# Sequence edits at a nanobody interface with a DUF1266 protein

The target was a DUF1266 domain-containing protein from Sphingobacteriaceae, and the sequence used may represent a single domain. The binding site was a largely helical, leucine-rich surface with a few charged side chains. The binder was a 113-residue nanobody (VHH).

Target sequence: MKALSKMDNLDKGELLCRLFPEELEKLQNAIKEQCEYFLQNETAFREGWYQKGFFTAEFWYRLVQNANKEIEKNQEKLWKRPRWFADHFFDGHNSLFALYCLIEYSESEQCNPALKQAIHLLFGSDKILSITLNDK

Starting nanobody: DVQLQASGGGSVQAGGSLRLSCVASQNVSDFIALGWYRQVPGSQRERVALILGGNTLYAGSVEGRFTISRDNAKNSIYLQMNNLKPEDSAVYYCSAFRSSFYWGQGTQVTVSS

Modelled complex:
């Protein structure tokens, strides 16, 4: 068994999903809302590109498009299986967009306080700042 | 294989207290998460309290009234339940997580008005 500090994003994502399976539909909806937001505003954002961490606009939009495609391809039902949810959103570079969405959701009034604490414990509240500050 | 044995359930009047205990067959310090869940017939199990990475987390409905703790020397997990309400009536399960969940047999808690 891995110590918490040695877990990668997929391990942490799977743990979160297995601990909070009742929250996964809300989390998927939050991810989808962010996908729609970025895709609906793509032209404006690319023209005025706001620094969103350490990613280029091209790389960021690939992550957004991939997350959106996975939700649509799976008939918006990824939330029904914690392992499946984690595999689709938290593996490799795809985890970066999922983490952005998770951290944004954790600050919303809709987020369960226990879930907020778990997100911050597993991924740190500084992930939002790290993502936005390292855009180069 | 991990075995968890829960005990301490019973009947109590509203406003009363109970302490649930759970003994693990392996060292409780070896798990990433330790918790107490509850279930009312016909509903999914609800997470009540969790120890995750040394921090405690609670469902909003029990915060301030319930306390989860562990005793590594006794391989035990506890749930101190104070100011009990009828809506706390459920079967309570202890759990441990490493790469998958392990569940104890439930212990019934019944709170009467």
């Amino acid at each position: 068994m891995k110590a918490l500090s040695k877990m990668d994003n997929l391990d942490k994502g799977e743990l979160l999903c297995r601990l909070f399976p009742e929250e996964l539909e809300k989390l998927q909806n939050a991810i989808k809302e962010q996908c729609e937001y970025f895709l609906q505003n793509e032209t404006a954002f690319r023209e005025g590109w706001y620094q969103k961490g350490f990613f280029t606009a091209e790389f960021w939009y690939r992550l957004v498009q991939n997350a959106n495609k996975e939700i649509e391809k799976n008939q918006e039902k990824l939330w029904k299986r914690p392992r499946w949810f984690a595999d689709h959103f938290f593996d490799g570079h795809n985890s970066l967009f999922a983490l952005y969405c998770l951290i944004e959701y954790s600050e919303s009034e809709q987020c369960n306080p226990a879930l907020k604490q778990a997100i911050h414990l597993l991924f740190g509240s500084d992930k939002i700042l790290s993502i936005t500050l390292n855009d180069k | 294989d991990v075995q968890l044995q829960a005990s301490g359930g019973g009947s109590v009047q509203a406003g009363g207290s109970l302490r649930l205990s759970c003994v693990a067959s392996q060292n409780v310090s070896d798990f990433i998460a330790l918790g107490w869940y509850r279930q009312v017939p016909g509903s999914q199990r609800e997470r009540v309290a969790l120890i995750l990475g040394g921090n405690t987390l609670y469902a909003g409905s029990v915060e301030g009234r319930f306390t989860i703790s562990r005793d590594n020397a006794k391989n035990s997990i506890y749930l101190q339940m104070n100011n009990l309400k009828p809506e706390d009536s459920a079967v309570y399960y202890c759990s441990a997580f490493r790469s998958s969940f392990y569940w104890g047999q439930g212990t019934q808690v019944t709170v009467s008005s």

Numbering is sequential along each chain and follows no antibody scheme. Structures and outcomes alike were computed, and none was measured in an assay.

In the starting model, the binder's CDR1 touched target Met7, CDR2 lay against Leu19, Ala114, Gln117, Ala118 and Leu121, and CDR3 met Leu15, Arg18 and Leu19. Binder framework residue Arg47 hydrogen-bonded to the target's Leu19 backbone, rested on Phe20 and formed a salt bridge with Glu22. Each mutant was compared with the parent sequence, meaning the best design up to that point. All edits were in the binder.

## 1. L57T + R98I

Leu57 in CDR2 rested on target Ala114, Gln117 and Ala118, while Arg98 in CDR3 had no stable contact. Predicted affinity fell sharply, and the mutant was discarded. No reliable pose was obtained. The shorter, more polar threonine may have covered the alanines poorly, although R98I could also have contributed.

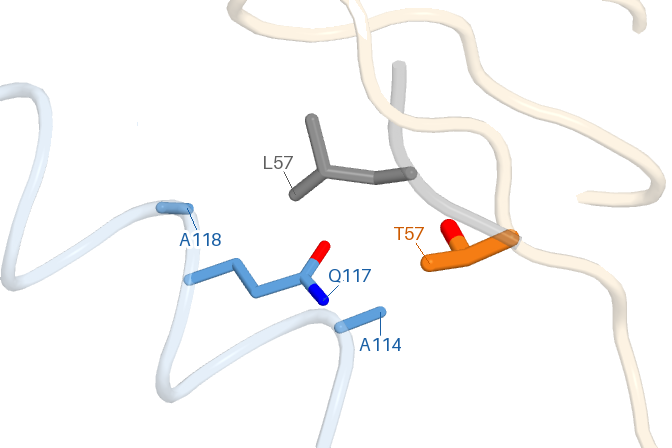
L57T beside target Ala114, Gln117 and Ala118, with the old side chain in gray, the new one in orange and target residues in blue. Only one of the repeated predictions is pictured each time, with dashes for its possible hydrogen bonds; only those that persist from model to model count as bonds in the text.

## 2. A33N + R98A

Ala33 in CDR1 grazed target Leu19, and Arg98 had no consistent partner. This pair caused a large fall in predicted affinity and was not kept. The mutant could not be placed with confidence. Asparagine may have been too large or polar beside the leucine, but the two edits were not separated.

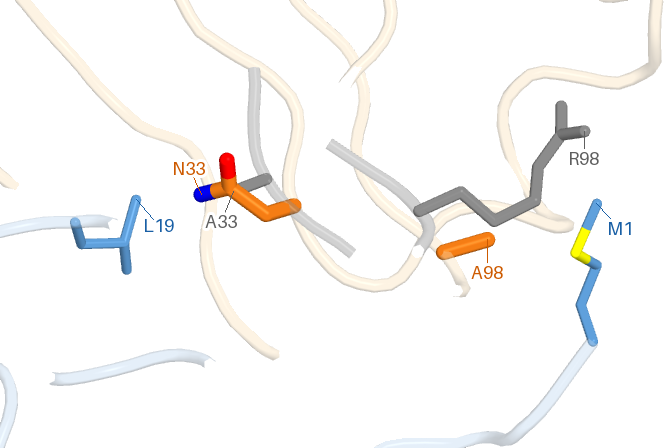
A33N + R98A, shown with target Met1 and Leu19.

## 3. G53M + F101D

Gly53 in CDR2 lay just within reach of target Leu4, and Phe101 in CDR3 leaned on Arg18 and Leu19. Predicted affinity rose, and the mutant became the parent sequence.

Met53 packed against target Leu4 and Leu121. Asp101 gave up the Leu19 contact but stayed against Arg18 and formed a salt bridge with it. Elsewhere, binder Ala33 settled onto target Leu19, framework Tyr37 hydrogen-bonded to the Leu19 backbone, and Leu50 reached Phe20. Filling nonpolar space and pairing opposite charges were both plausible sources of the gain.

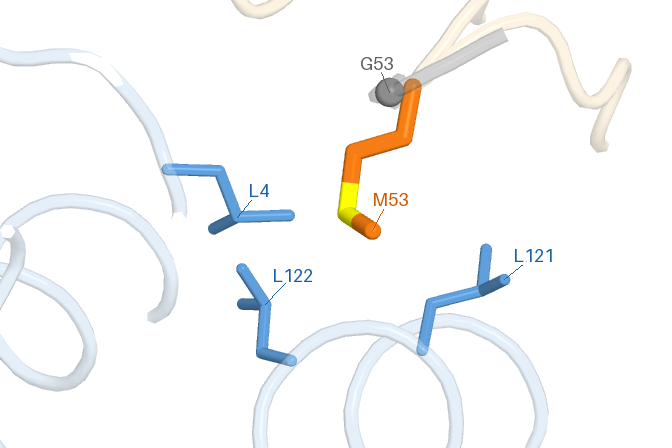
G53M with target Leu4, Leu121 and Leu122.

## 4. L57I + R98G

Leu57 covered target Ala114, Gln117 and Ala118. Arg98 now touched target Met1 and made a backbone hydrogen bond to Arg18. The edits raised predicted affinity, and both were carried forward.

Ile57 retained the leucine's partners, while Gly98 lost Met1 but kept the hydrogen bond, which needs no side chain. The contacts did not explain the gain. Glycine may have eased the loop's conformation, or isoleucine may have fitted more snugly.

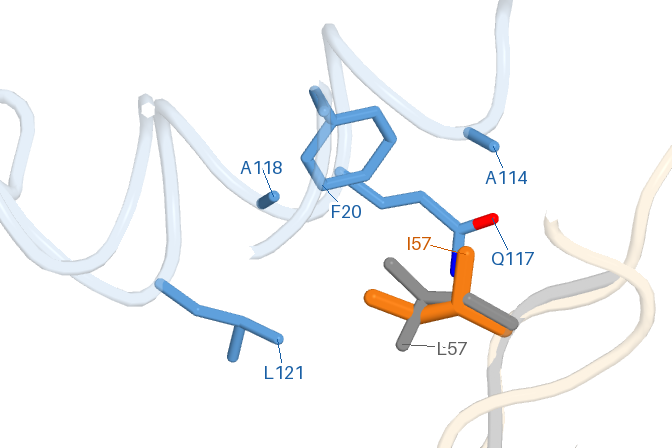
L57I with target Phe20, Ala114, Gln117, Ala118 and Leu121.

## 5. S100E + D101L

In CDR3, Ser100 brushed target Arg18 and Asp101 formed the salt bridge to it. Predicted affinity fell, so the parent sequence was retained. Neither new residue held a steady contact, and the backbone hydrogen bond from binder Gly98 to Arg18 also disappeared. Moving the negative charge one position along apparently could not replace the original pairing.

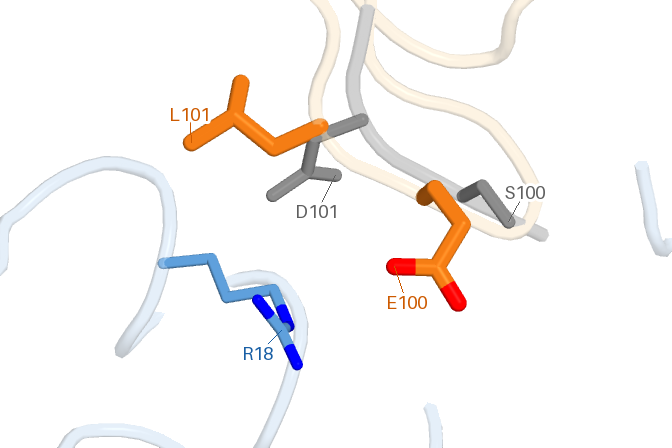
S100E + D101L near target Arg18.

## 6. I32L + A33Q

In CDR1, Ile32 contacted target Leu4, Met7 and Leu15, and Ala33 sat against Leu19. The mutant was rejected after a steep fall in predicted affinity. It had no dependable pose. As in mutant 2, a larger polar amide had replaced Ala33, suggesting little room there, though the altered branching at position 32 may also have mattered.

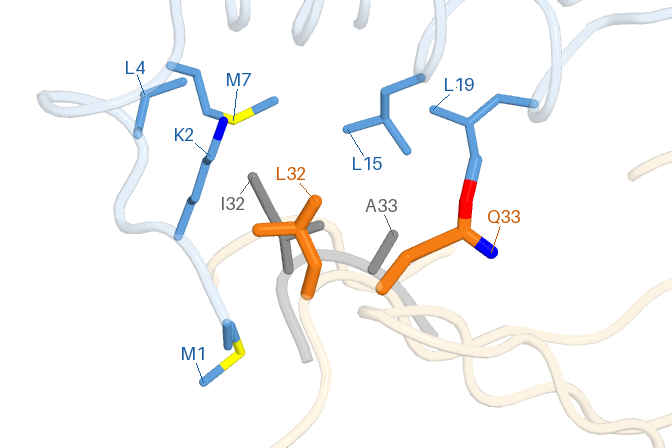
I32L + A33Q with target Met1, Lys2, Leu4, Met7, Leu15 and Leu19.

## 7. L50I + I57K

Leu50 in CDR2 lay on target Leu19 and Phe20, and Ile57 on Ala114, Gln117 and Ala118. Predicted affinity fell far below that of the parent sequence, which stayed in place. The binding orientation was uncertain. Lysine would have brought a charge onto a mostly nonpolar patch, a likely penalty, while the effect of reshaping position 50 remained unresolved.

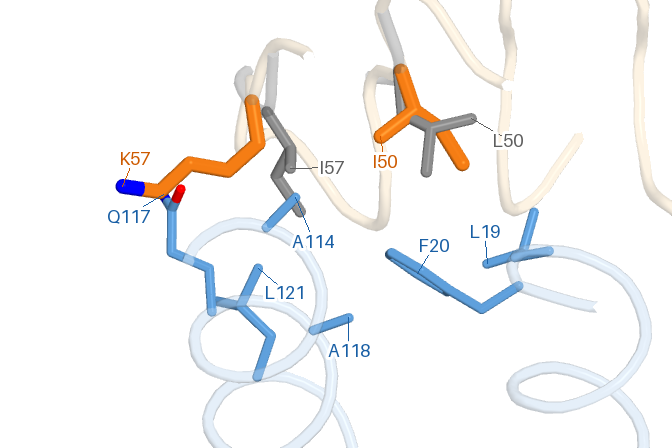
L50I + I57K laid onto the parent sequence's pose, with target Leu19, Phe20, Ala114, Gln117, Ala118 and Leu121.

## 8. L50F + S99T

Leu50 spanned target Leu19 and Phe20, while Ser99 in CDR3 made only glancing contact with Arg18. A fall in predicted affinity followed, and the edits were dropped. Phe50 kept target Phe20 but lost Leu19, and binder Ile57 lost Ala118. Thr99 merely skimmed Met1, Arg18 and Arg83. The bulkier ring may have shifted CDR2 out of its close fit.

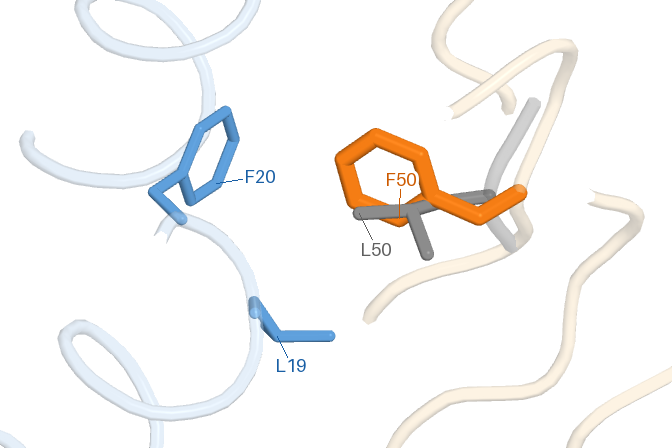
L50F beside target Leu19 and Phe20.

## 9. L52I + T56Y

Leu52 in CDR2 was nestled among target Leu19, Ala118, Leu121 and Leu122, whereas Thr56 scarcely reached Gln117. Predicted affinity fell heavily, and neither edit was retained. No convincing pose emerged. Isoleucine branches closer to the backbone than leucine and may have fitted this cluster badly, but the large tyrosine was another possible cause.

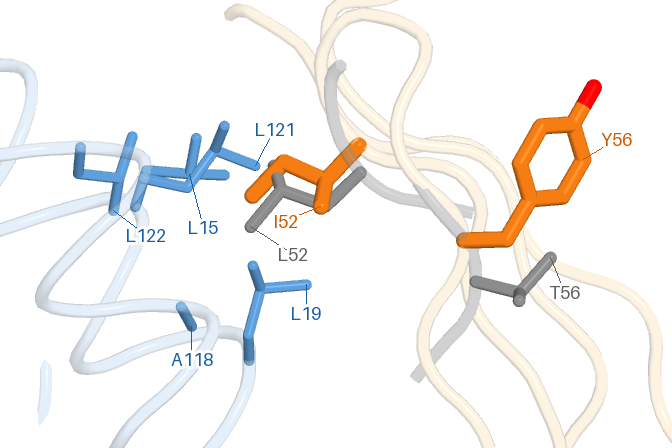
L52I + T56Y with target Leu15, Leu19, Ala118, Leu121 and Leu122.

## 10. N55I + S100W

Asn55 in CDR2 rested on target Leu121, and Ser100 lay at the fringe of Arg18. Predicted affinity fell, leaving the parent sequence unchanged. Ile55 still met Leu121, and Trp100 remained marginal to Arg18. The added hydrophobic bulk found no new partners, but the contacts offered no clear reason for the loss.

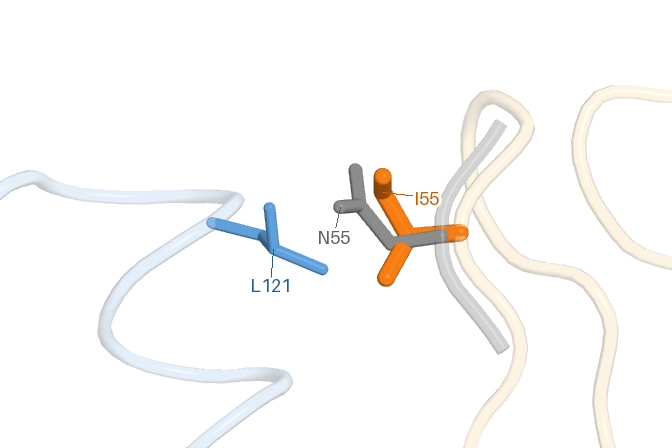
N55I next to target Leu121.

## 11. L52I + S100F

Leu52 contacted target Leu19, Ala118, Leu121 and Leu122, while Ser100 only grazed Arg18. The fall in predicted affinity was large, and the mutant was set aside. Ile52 held Leu19 and Leu121 but lost Ala118 and Leu122, and Phe100 stayed peripheral. This supported the inference that leucine's shape, beyond its hydrophobicity, suited position 52.

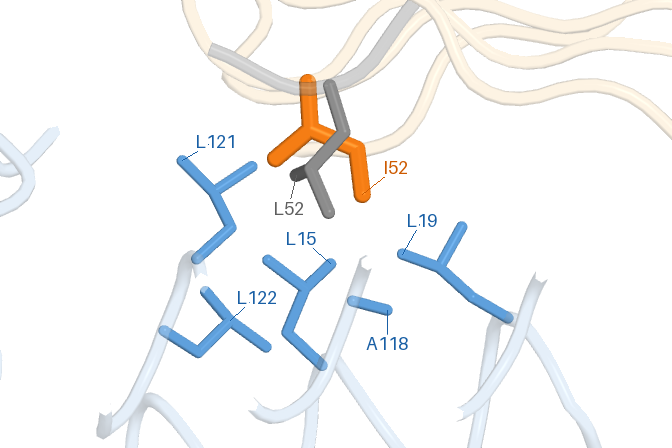
L52I with target Leu15, Leu19, Ala118, Leu121 and Leu122.

## 12. L52I + D101R

Leu52 occupied the same nonpolar cluster, and Asp101 paired with target Arg18. Predicted affinity again fell sharply, and the parent sequence stood. The pose was unreliable. Arginine would have replaced an attraction to Arg18 with repulsion. However, every mutant containing L52I showed a large loss, so the cost of the charge reversal could not be isolated.

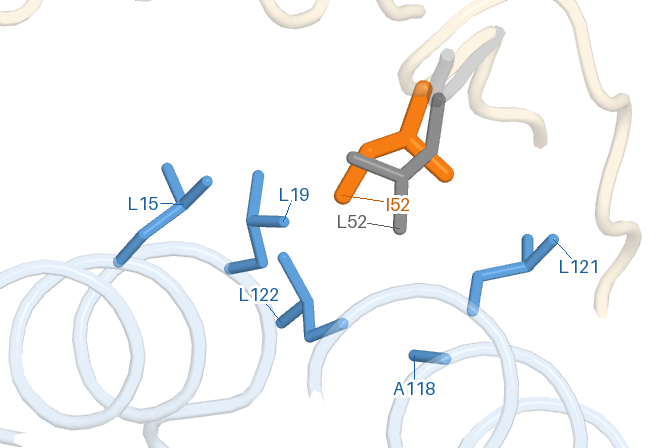
L52I in the mutant laid onto the parent sequence's pose, with target Leu15, Leu19, Ala118, Leu121 and Leu122.

## 13. L50F + S100E

Leu50 touched target Leu19 and Phe20, and Ser100 lightly touched Arg18. This combination lowered predicted affinity and was discarded. Phe50 again kept only Phe20, and Glu100 formed no salt bridge despite lying near Arg18. The repeated loss of the Leu19 contact suggested that phenylalanine fitted position 50 less well than leucine.

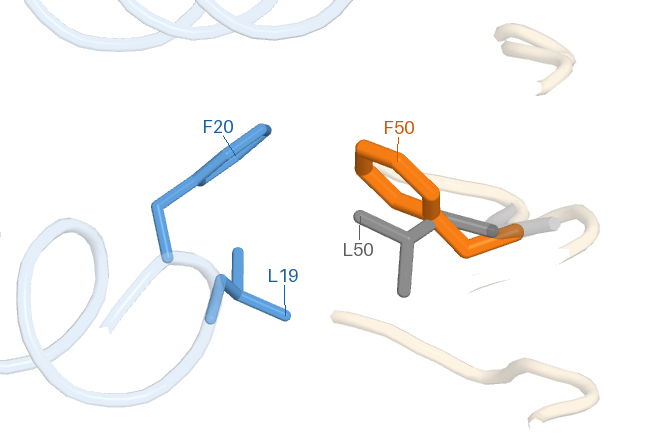
L50F with target Leu19 and Phe20.

## 14. I57F + F97L

Ile57 lay across target Ala114, Gln117 and Ala118, and Phe97 in CDR3 packed against Leu19. Predicted affinity fell steeply, and the edits went no further. No trustworthy placement was found. A ring at 57 may have crowded the target helix, while the smaller residue at 97 may have left Leu19 less well covered.

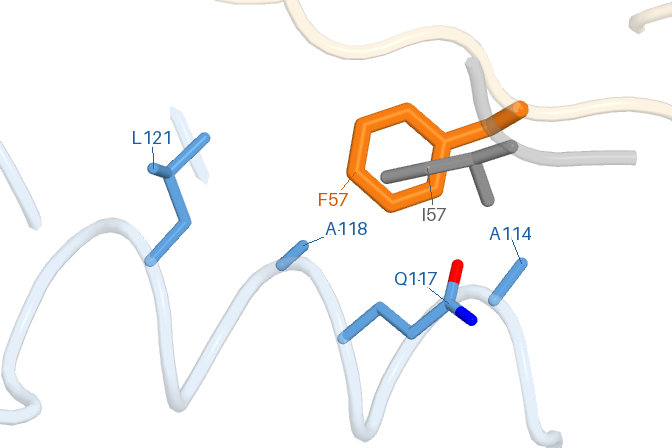
I57F beside target Ala114, Gln117, Ala118 and Leu121.

## 15. I32V + M53F

Ile32 contacted target Leu4, Met7 and Leu15, while Met53 reached Leu4, Leu121 and Leu122. Predicted affinity rose, and both edits were kept. Val32 packed against Met1 and Leu15, and Phe53 against Leu4, Met7 and Leu122. The ring thus took over Met7 as the smaller valine withdrew, which suggested complementary size changes, although neither edit was tested alone.

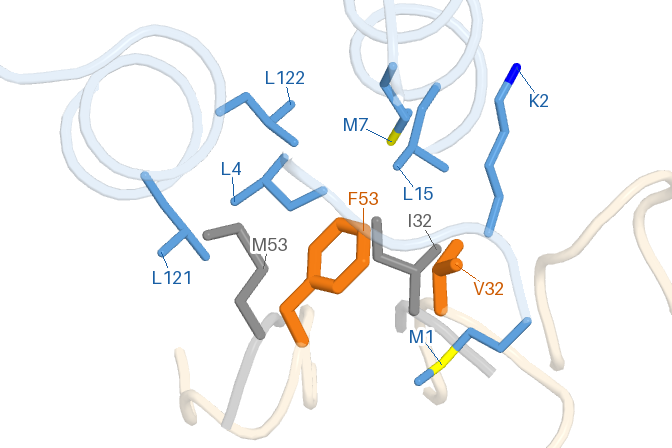
I32V + M53F with target Met1, Lys2, Leu4, Met7, Leu15, Leu121 and Leu122.

## Final design and target preferences

Mutant 15 was the best design overall, carrying I32V + G53F + L57I + R98G + F101D relative to the start. Its predicted affinity was far higher than the starting design's, and its interface was modelled with moderate confidence.

Final nanobody: DVQLQASGGGSVQAGGSLRLSCVASQNVSDFVALGWYRQVPGSQRERVALILFGNTIYAGSVEGRFTISRDNAKNSIYLQMNNLKPEDSAVYYCSAFGSSDYWGQGTQVTVSS

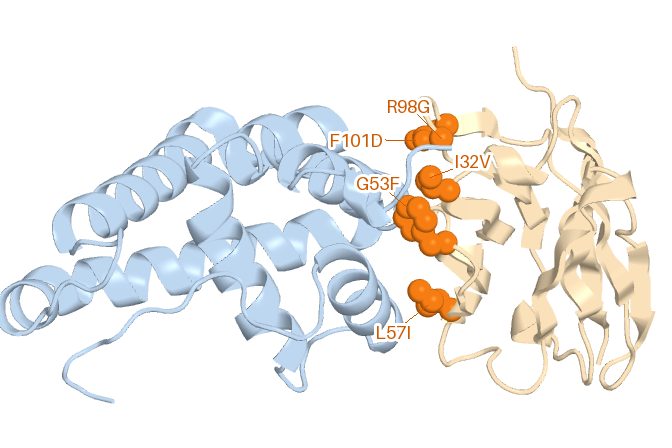
The whole final complex, with the target in pale blue, the binder in pale orange and side chains that differ from the start as orange spheres.

Because edits came in pairs, preferences at single positions remained inferences. The predictions favored closely fitted nonpolar side chains around target Leu19, supplied by binder Ala33, Leu50, Leu52 and Phe97, with Leu52 also reaching Ala118, Leu121 and Leu122. They favored a large hydrophobic residue at 53, best seen as phenylalanine together with Val32, to cover target Leu4, Met7 and Leu122. Position 57 suited isoleucine or leucine against target Ala114, Gln117 and Ala118, with Asn55 retained beside Leu121.

The favored polar contacts were a salt bridge from binder Asp101 and a backbone hydrogen bond from Gly98, both to target Arg18. Framework Tyr37 and Arg47, neither of which was varied, bonded to the target's Leu19 backbone, and Arg47 also paired with Glu22.

The predictions argued against polar amides at 33, isoleucine at 52, isoleucine or phenylalanine at 50, polar or aromatic residues at 57, and loss of the negative charge at 101. Neither aromatic bulk nor glutamate at 100 gained a useful contact. On this surface, the modelled fit depended on side-chain shape as well as hydrophobicity.